# Side-chain swaps in a minibinder for a YhbY family protein

The target, a YhbY family RNA-binding protein from Methanomicrobiales: MNNDIFRDSIQDLRPTVWIGKQGCTDTIVEEIVQQLEKKKVIKVKCLRNTDVDPEDLARKAGAELAGVRGRTMILVKKRKN

The starting binder, 64 residues long: SLEELEYMLIYYVAFPPKSVKEAKREIRKVKRYMRKHPNMSKKEKRVAEAVLQTLYNRLKKLQQ

The site combines a nonpolar patch, formed by the target's helical Ile5, Phe6 and Ile10 and strand residues Val41, Ala66 and Val76, with a charged rim including Lys40 and Arg79. The binder's first helix lies across this patch.

All structures and binding effects here are model predictions, not experimental findings. Each mutant is compared with the parent sequence, the best design up to that point, and swapped residues always belong to the binder.

## 1. Positions 4 and 29

Glutamate 4 to glutamine and lysine 29 to asparagine make the modelled interaction much weaker. No reliable pose emerges. Removing Lys29 should ease repulsion from the target's Arg79, but neutral glutamine cannot keep Glu4's salt bridge to the target's Lys40, which may matter more.

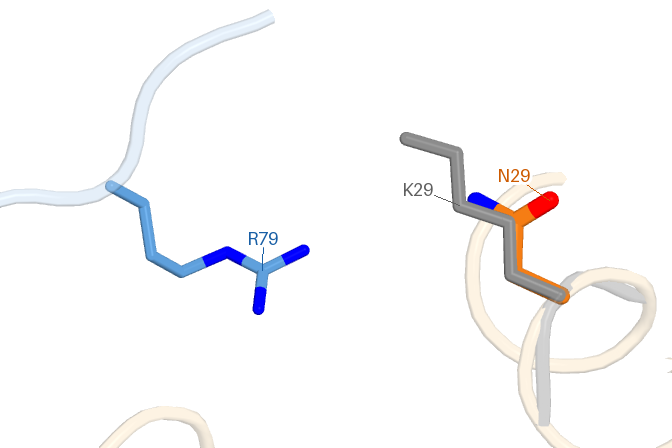
Lysine 29 to asparagine, overlaid on the parent's pose near the target's Arg79, with the old side chain gray, the new orange and target residues blue. The close-ups each come from a single predicted structure, whose polar contacts are dashed; some don't hold up in repeat predictions, and the text doesn't count them.

## 2. Positions 12 and 53

With tyrosine 12 to leucine and glutamine 53 to arginine, predicted binding is sharply reduced. The model cannot place this mutant with confidence. Tyr12 only grazes the target's Arg79, and Gln53 its Met1 and Asn2, so contacts do not explain the loss.

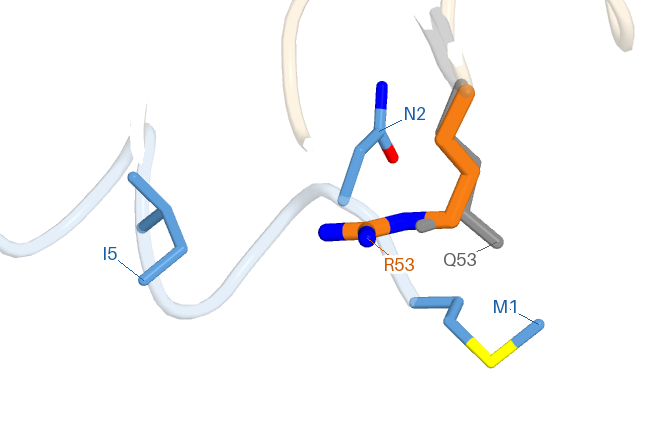
Glutamine 53 to arginine, overlaid on the parent's pose near the target's Met1, Asn2 and Ile5.

## 3. Positions 3 and 9

The mutant combining glutamate 3 to phenylalanine and leucine 9 to lysine ranks far worse. Its pose is uncertain. Glu3 has no lasting contact, whereas Leu9 rests against the target's Ile5 and Phe6, nonpolar neighbours that probably suit a charge poorly.

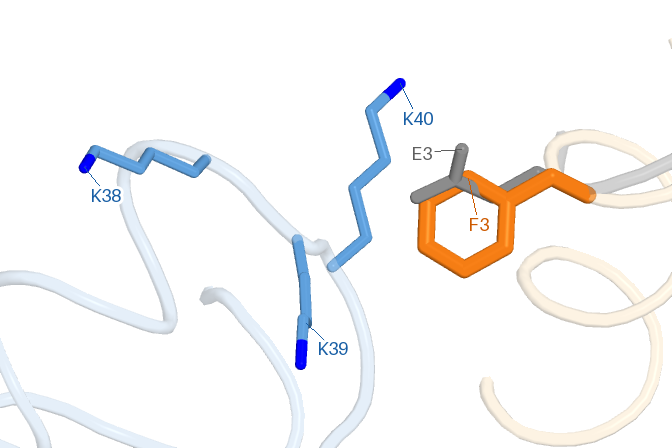
Glutamate 3 to phenylalanine, overlaid on the parent's pose near the target's Lys38, Lys39 and Lys40.

## 4. Positions 3 and 9 again

For glutamate 3 to aspartate with leucine 9 to lysine, the predicted effect is strongly negative. Again no dependable pose forms. Position 3 keeps its charge this time, casting suspicion on Lys9, although that swap is never tested alone.

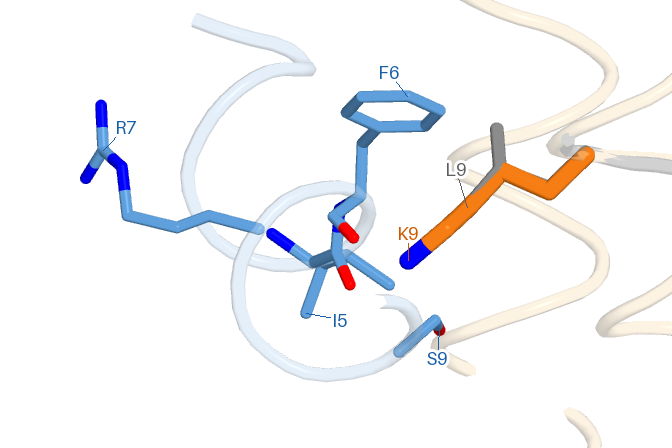
Leucine 9 to lysine, overlaid on the parent's pose near the target's Ile5, Phe6 and Ser9.

## 5. Positions 13 and 47

Valine 13 to isoleucine and valine 47 to alanine give a mutant far less likely to bind, by the model. Val13 meets the target's Phe6, while Val47 just brushes its Ile5. Isoleucine might crowd the former and alanine loosen the binder's fold, but no trustworthy pose is available to check.

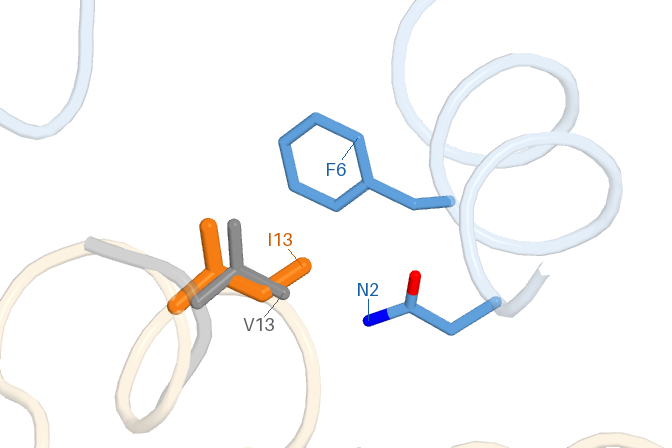
Valine 13 to isoleucine, overlaid on the parent's pose near the target's Asn2 and Phe6.

## 6. Positions 4 and 10

After glutamate 4 to aspartate and isoleucine 10 to histidine, the mutant ranks far worse. Its placement is unresolved. The binder's Ile10 nestles among the target's Phe6, Ile10 and Val41, an unpromising setting for polar histidine. The shorter aspartate may also fall short of the target's Lys40.

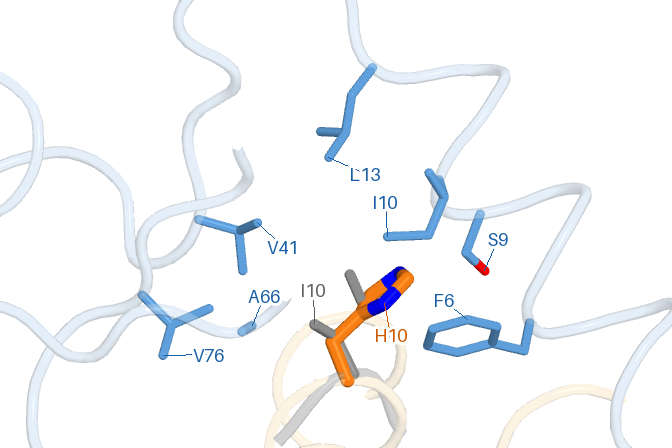
Isoleucine 10 to histidine, overlaid on the parent's pose among the target's Phe6, Ile10 and Val41.

## 7. Positions 14 and 15

With alanine 14 to valine and phenylalanine 15 to serine, the modelled interaction gets much stronger. Ala14 touches only the target's Ala66; valine also reaches its Phe6, Glu64 and Val76, apparently filling spare room. Ser15, in a loop, trades phenylalanine's contacts with the target's Glu64 and Ala66 for backbone hydrogen bonding with its Arg79.

The pose shifts: the binder's Glu4 loses its salt bridge, and its Tyr7 leaves the target's Lys40 and Lys77 for Leu13. Neither swap can claim sole credit. This mutant becomes the parent sequence.

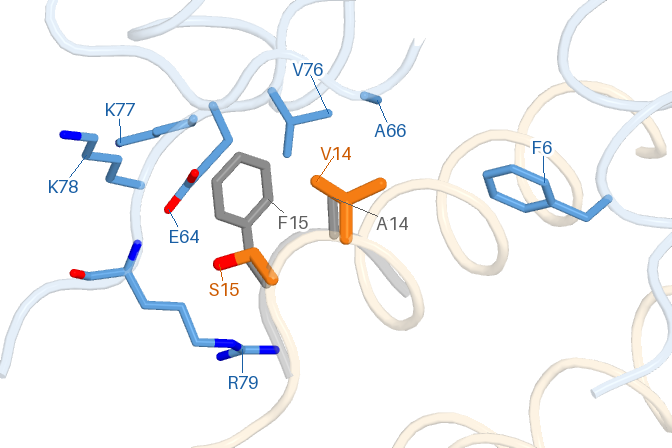
Alanine 14 to valine and phenylalanine 15 to serine, with the old binder overlaid on the new pose, near the target's Ala66, Val76 and Arg79.

## 8. Positions 6 and 50

Glutamate 6 to phenylalanine plus alanine 50 to serine greatly reduces predicted binding. The ring keeps Glu6's contacts with the target's Ser9 and Asp12 without repelling the aspartate. Ser50 stays against the target's Ile5 and hydrogen-bonds to its Asn2. These seemingly favourable contacts leave the result unexplained.

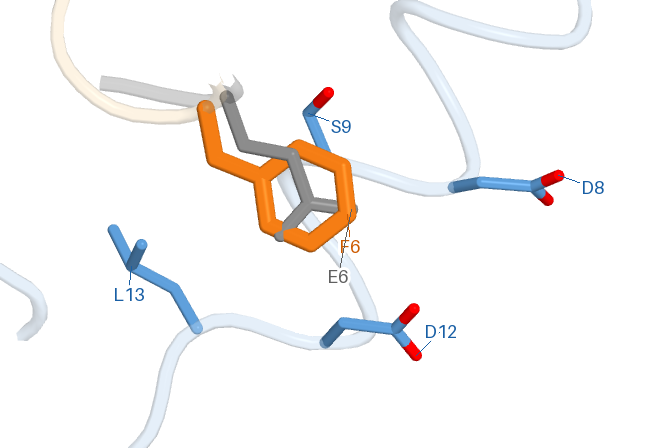
Glutamate 6 to phenylalanine, near the target's Ser9, Asp12 and Leu13.

## 9. Positions 6 and 47

Pairing glutamate 6 to phenylalanine with valine 47 to isoleucine has a large negative predicted effect. The ring again meets the target's Ser9 and Asp12, and position 47 remains peripheral. However, the binder's Ile10 loses the target's Leu13, and Val14 the target's Phe6, perhaps signalling a looser fit.

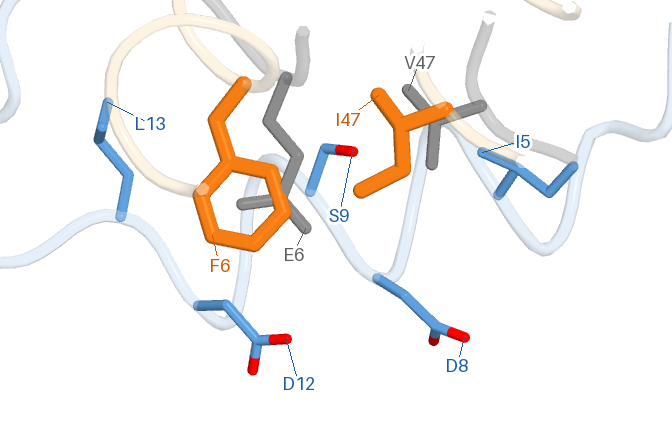
Glutamate 6 to phenylalanine and valine 47 to isoleucine, near the target's Ile5, Ser9 and Asp12.

## 10. Positions 10 and 17

Isoleucine 10 to leucine and proline 17 to glutamate leave the binder much less likely to bind, by the model. No convincing pose remains. Leucine branches differently and may fit poorly between the target's Phe6, Leu13 and Val41. The other swap removes a rigid loop residue that leans on the target's Arg79.

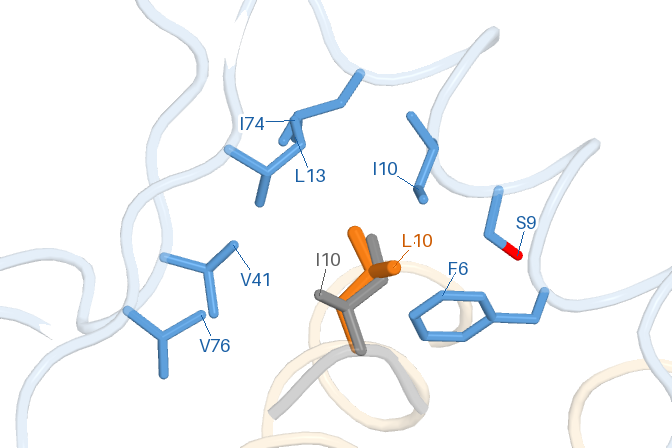
Isoleucine 10 to leucine, among the target's Phe6, Ile10, Leu13 and Val41.

## 11. Positions 13 and 15

The mutant with valine 13 to lysine and serine 15 to asparagine ranks worse. Lys13 keeps the target's Phe6 but loses its Met1. Asn15 still bonds to the target's Arg79 and adds a hydrogen bond to its Lys77 backbone, yet the binder's Glu22 loses its salt bridge to Arg79, possibly outweighing that gain.

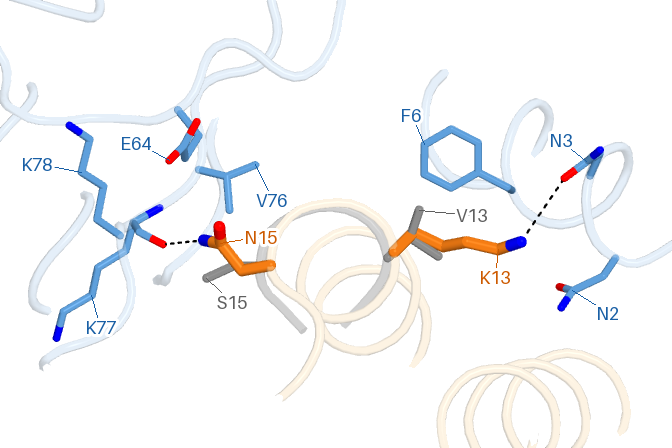
Valine 13 to lysine and serine 15 to asparagine, near the target's Phe6, Val76 and Lys77.

## 12. Positions 13 and 14

Valine 13 to glycine with valine 14 to alanine makes the modelled interaction far weaker. Gly13 loses the target's Met1 and Phe6, and Ala14 retains only its Ala66. The pose shifts, returning the binder's Tyr7 to its starting partners. Nonpolar bulk at this end of the helix seems to help seat the binder.

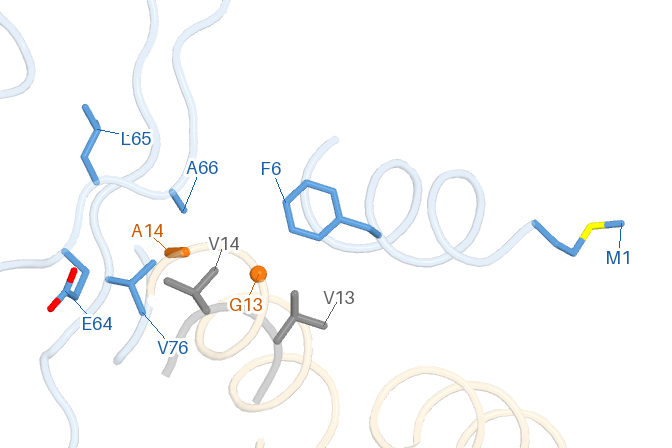
Valine 13 to glycine and valine 14 to alanine, near the target's Met1, Phe6, Ala66 and Val76.

## 13. Positions 13 and 15 again

Predicted binding is reduced by valine 13 to isoleucine with serine 15 to asparagine. Asn15 bonds as in mutant 11, and Ile13, like lysine, misses the target's Met1. The binder's Leu9 and Val14 both lose the target's Phe6. The shared asparagine could be responsible, or position 13 may prefer valine's size.

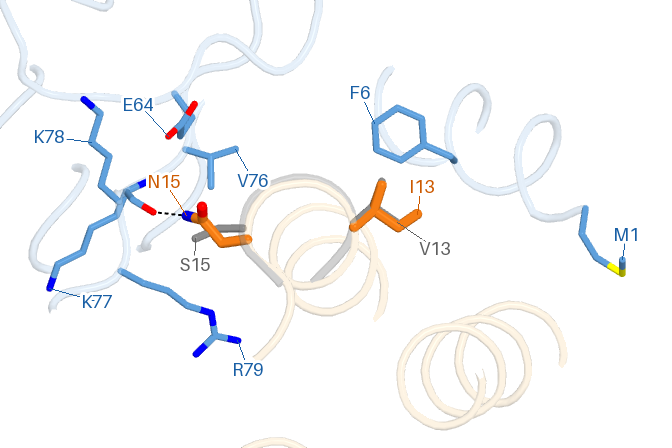
Valine 13 to isoleucine and serine 15 to asparagine, near the target's Met1, Phe6, Lys77 and Arg79.

## 14. Positions 6 and 15

For glutamate 6 to glutamine and serine 15 to phenylalanine, the predicted effect is negative. Gln6 replaces repulsion from the target's Asp12 with a hydrogen bond. Phe15 lies against the target's Glu64, Val76, Lys78 and Arg79 but forfeits serine's hydrogen bonds. The binder's Val14 loses the target's Phe6 and Ala66, suggesting that the ring displaces its neighbour.

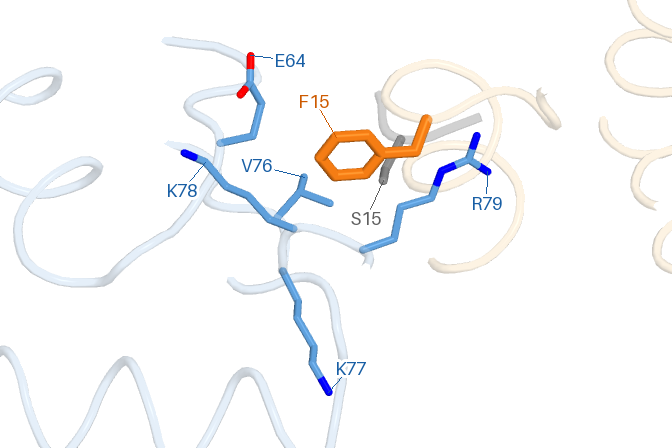
Serine 15 to phenylalanine, near the target's Glu64, Val76, Lys78 and Arg79.

## 15. Positions 17 and 22

With proline 17 to methionine and glutamate 22 to glutamine, the mutant ranks far worse. Both positions let go of the target's Arg79, ending Glu22's salt bridge, and the pose shifts much as in mutant 12. The grip on this arginine probably helps orient the binder.

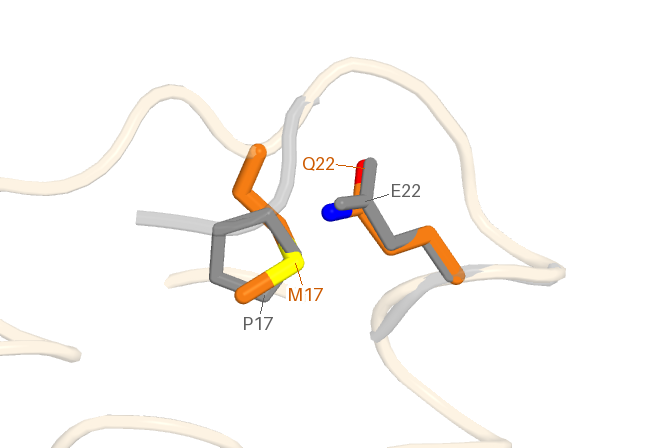
Proline 17 to methionine and glutamate 22 to glutamine, with the old binder overlaid on the new pose and no target residue near enough to draw.

## 16. Positions 6 and 7

Glutamate 6 to phenylalanine and tyrosine 7 to arginine greatly improve predicted binding. Arg7 keeps tyrosine's contact with the target's Val41 but leaves its Leu13 for Lys39, despite the like charge. The binder's Phe6 now reaches Leu13 as well as the target's Ser9 and Asp12, and the binder's Glu3 settles against the target's Leu13 and Arg14.

Since the ring misses Leu13 in mutants 8 and 9, replacing tyrosine may open the way for it. This mutant becomes the parent sequence.

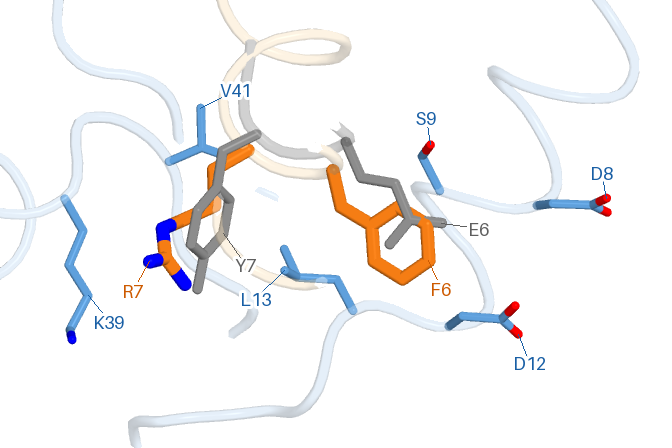
Glutamate 6 to phenylalanine and tyrosine 7 to arginine, near the target's Asp12, Leu13, Lys39 and Val41.

## 17. Positions 7 and 50

After arginine 7 to tyrosine and alanine 50 to proline, the modelled interaction gets much weaker. Tyr7 reclaims the target's Leu13, which the binder's Glu3 and Phe6 both lose, consistent with competition for that surface. Pro50 still touches the target's Ile5 but could distort the third helix, so the cause remains uncertain.

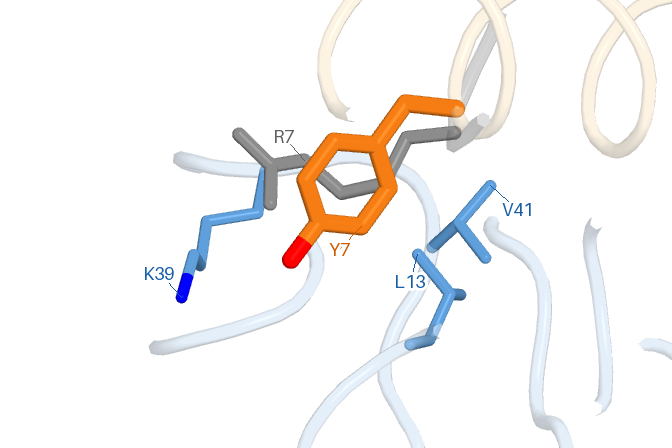
Arginine 7 to tyrosine, near the target's Leu13, Lys39 and Val41.

## 18. Positions 43 and 50

Lysine 43 to arginine and alanine 50 to valine leave predicted binding essentially unchanged. Arg43 keeps the salt bridge to the target's Asp12 and adds one to its Asp8; Val50 touches the target's Asn2 as well as Ile5. The extra contacts bring no evident benefit, and the parent sequence stays.

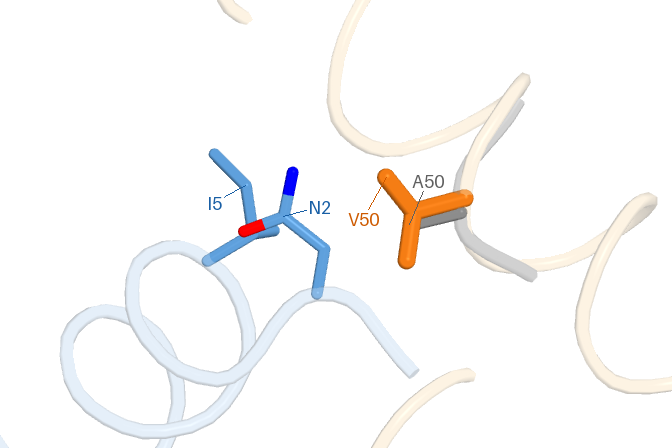
Alanine 50 to valine, near the target's Asn2 and Ile5.

## 19. Positions 7 and 13

Arginine 7 to threonine with valine 13 to phenylalanine makes the mutant far less likely to bind, by the model. Thr7 keeps the target's Val41 but no longer reaches its Lys39. Phe13 retains the target's Met1 and Phe6, while the binder's Arg46 loses the target's Ile5. Either the shorter reach or the added bulk could be responsible.

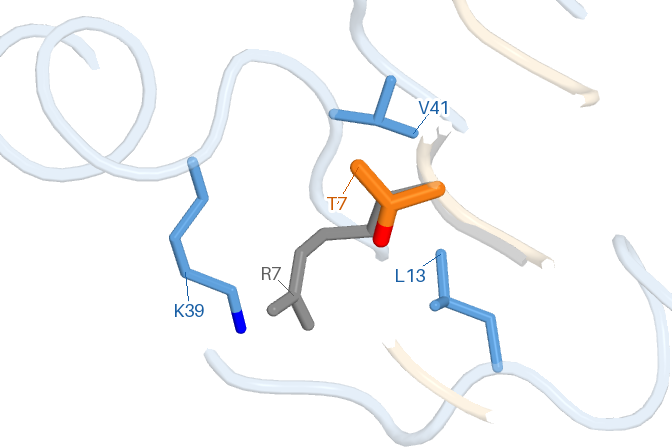
Arginine 7 to threonine, near the target's Leu13, Lys39 and Val41.

## What the target wants

The best design is mutant 16, which carries Phe6, Arg7, Val14 and Ser15. It has a confidently modelled interface and ranks far better than the start.

Its sequence: SLEELFRMLIYYVVSPPKSVKEAKREIRKVKRYMRKHPNMSKKEKRVAEAVLQTLYNRLKKLQQ

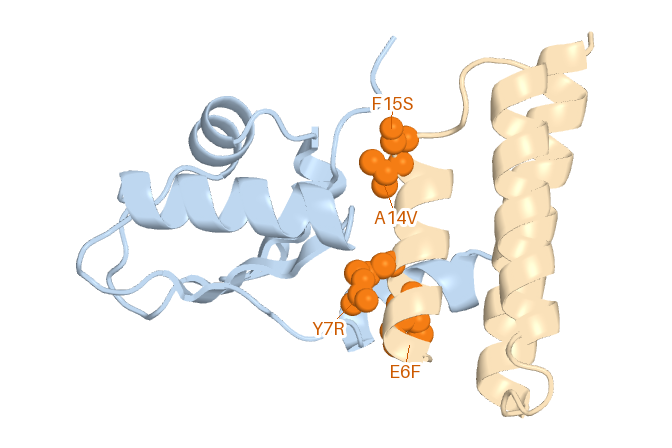
The final complex, with the target pale blue, the binder pale orange and side chains that differ from the start as orange spheres.

Because every swap comes paired, individual preferences remain inferences. The predictions favor a nonpolar face on the binder's first helix: Leu9, Ile10 and Val13 around the target's Phe6, Tyr11 against its Val41 and Val76, and Val14 over its Ala66 and Val76. They also favor an aromatic ring at position 6 together with arginine at 7, an arrangement that lets the ring reach the target's Leu13.

At the rim, the model prefers to enclose the target's Arg79 with a loop carrying small Ser15 and rigid Pro17, backed by salt bridges from the binder's Glu22 and Glu26. On the third helix, either lysine or arginine at 43 pairs with the target's Asp12, and alanine or valine at 50 meets its Ile5.

The predictions argue against charged or polar side chains at 9 and 10, shrinking 13 and 14, enlarging 13 or 15, combining Phe6 with Tyr7, and loosening the hold on the target's Arg79.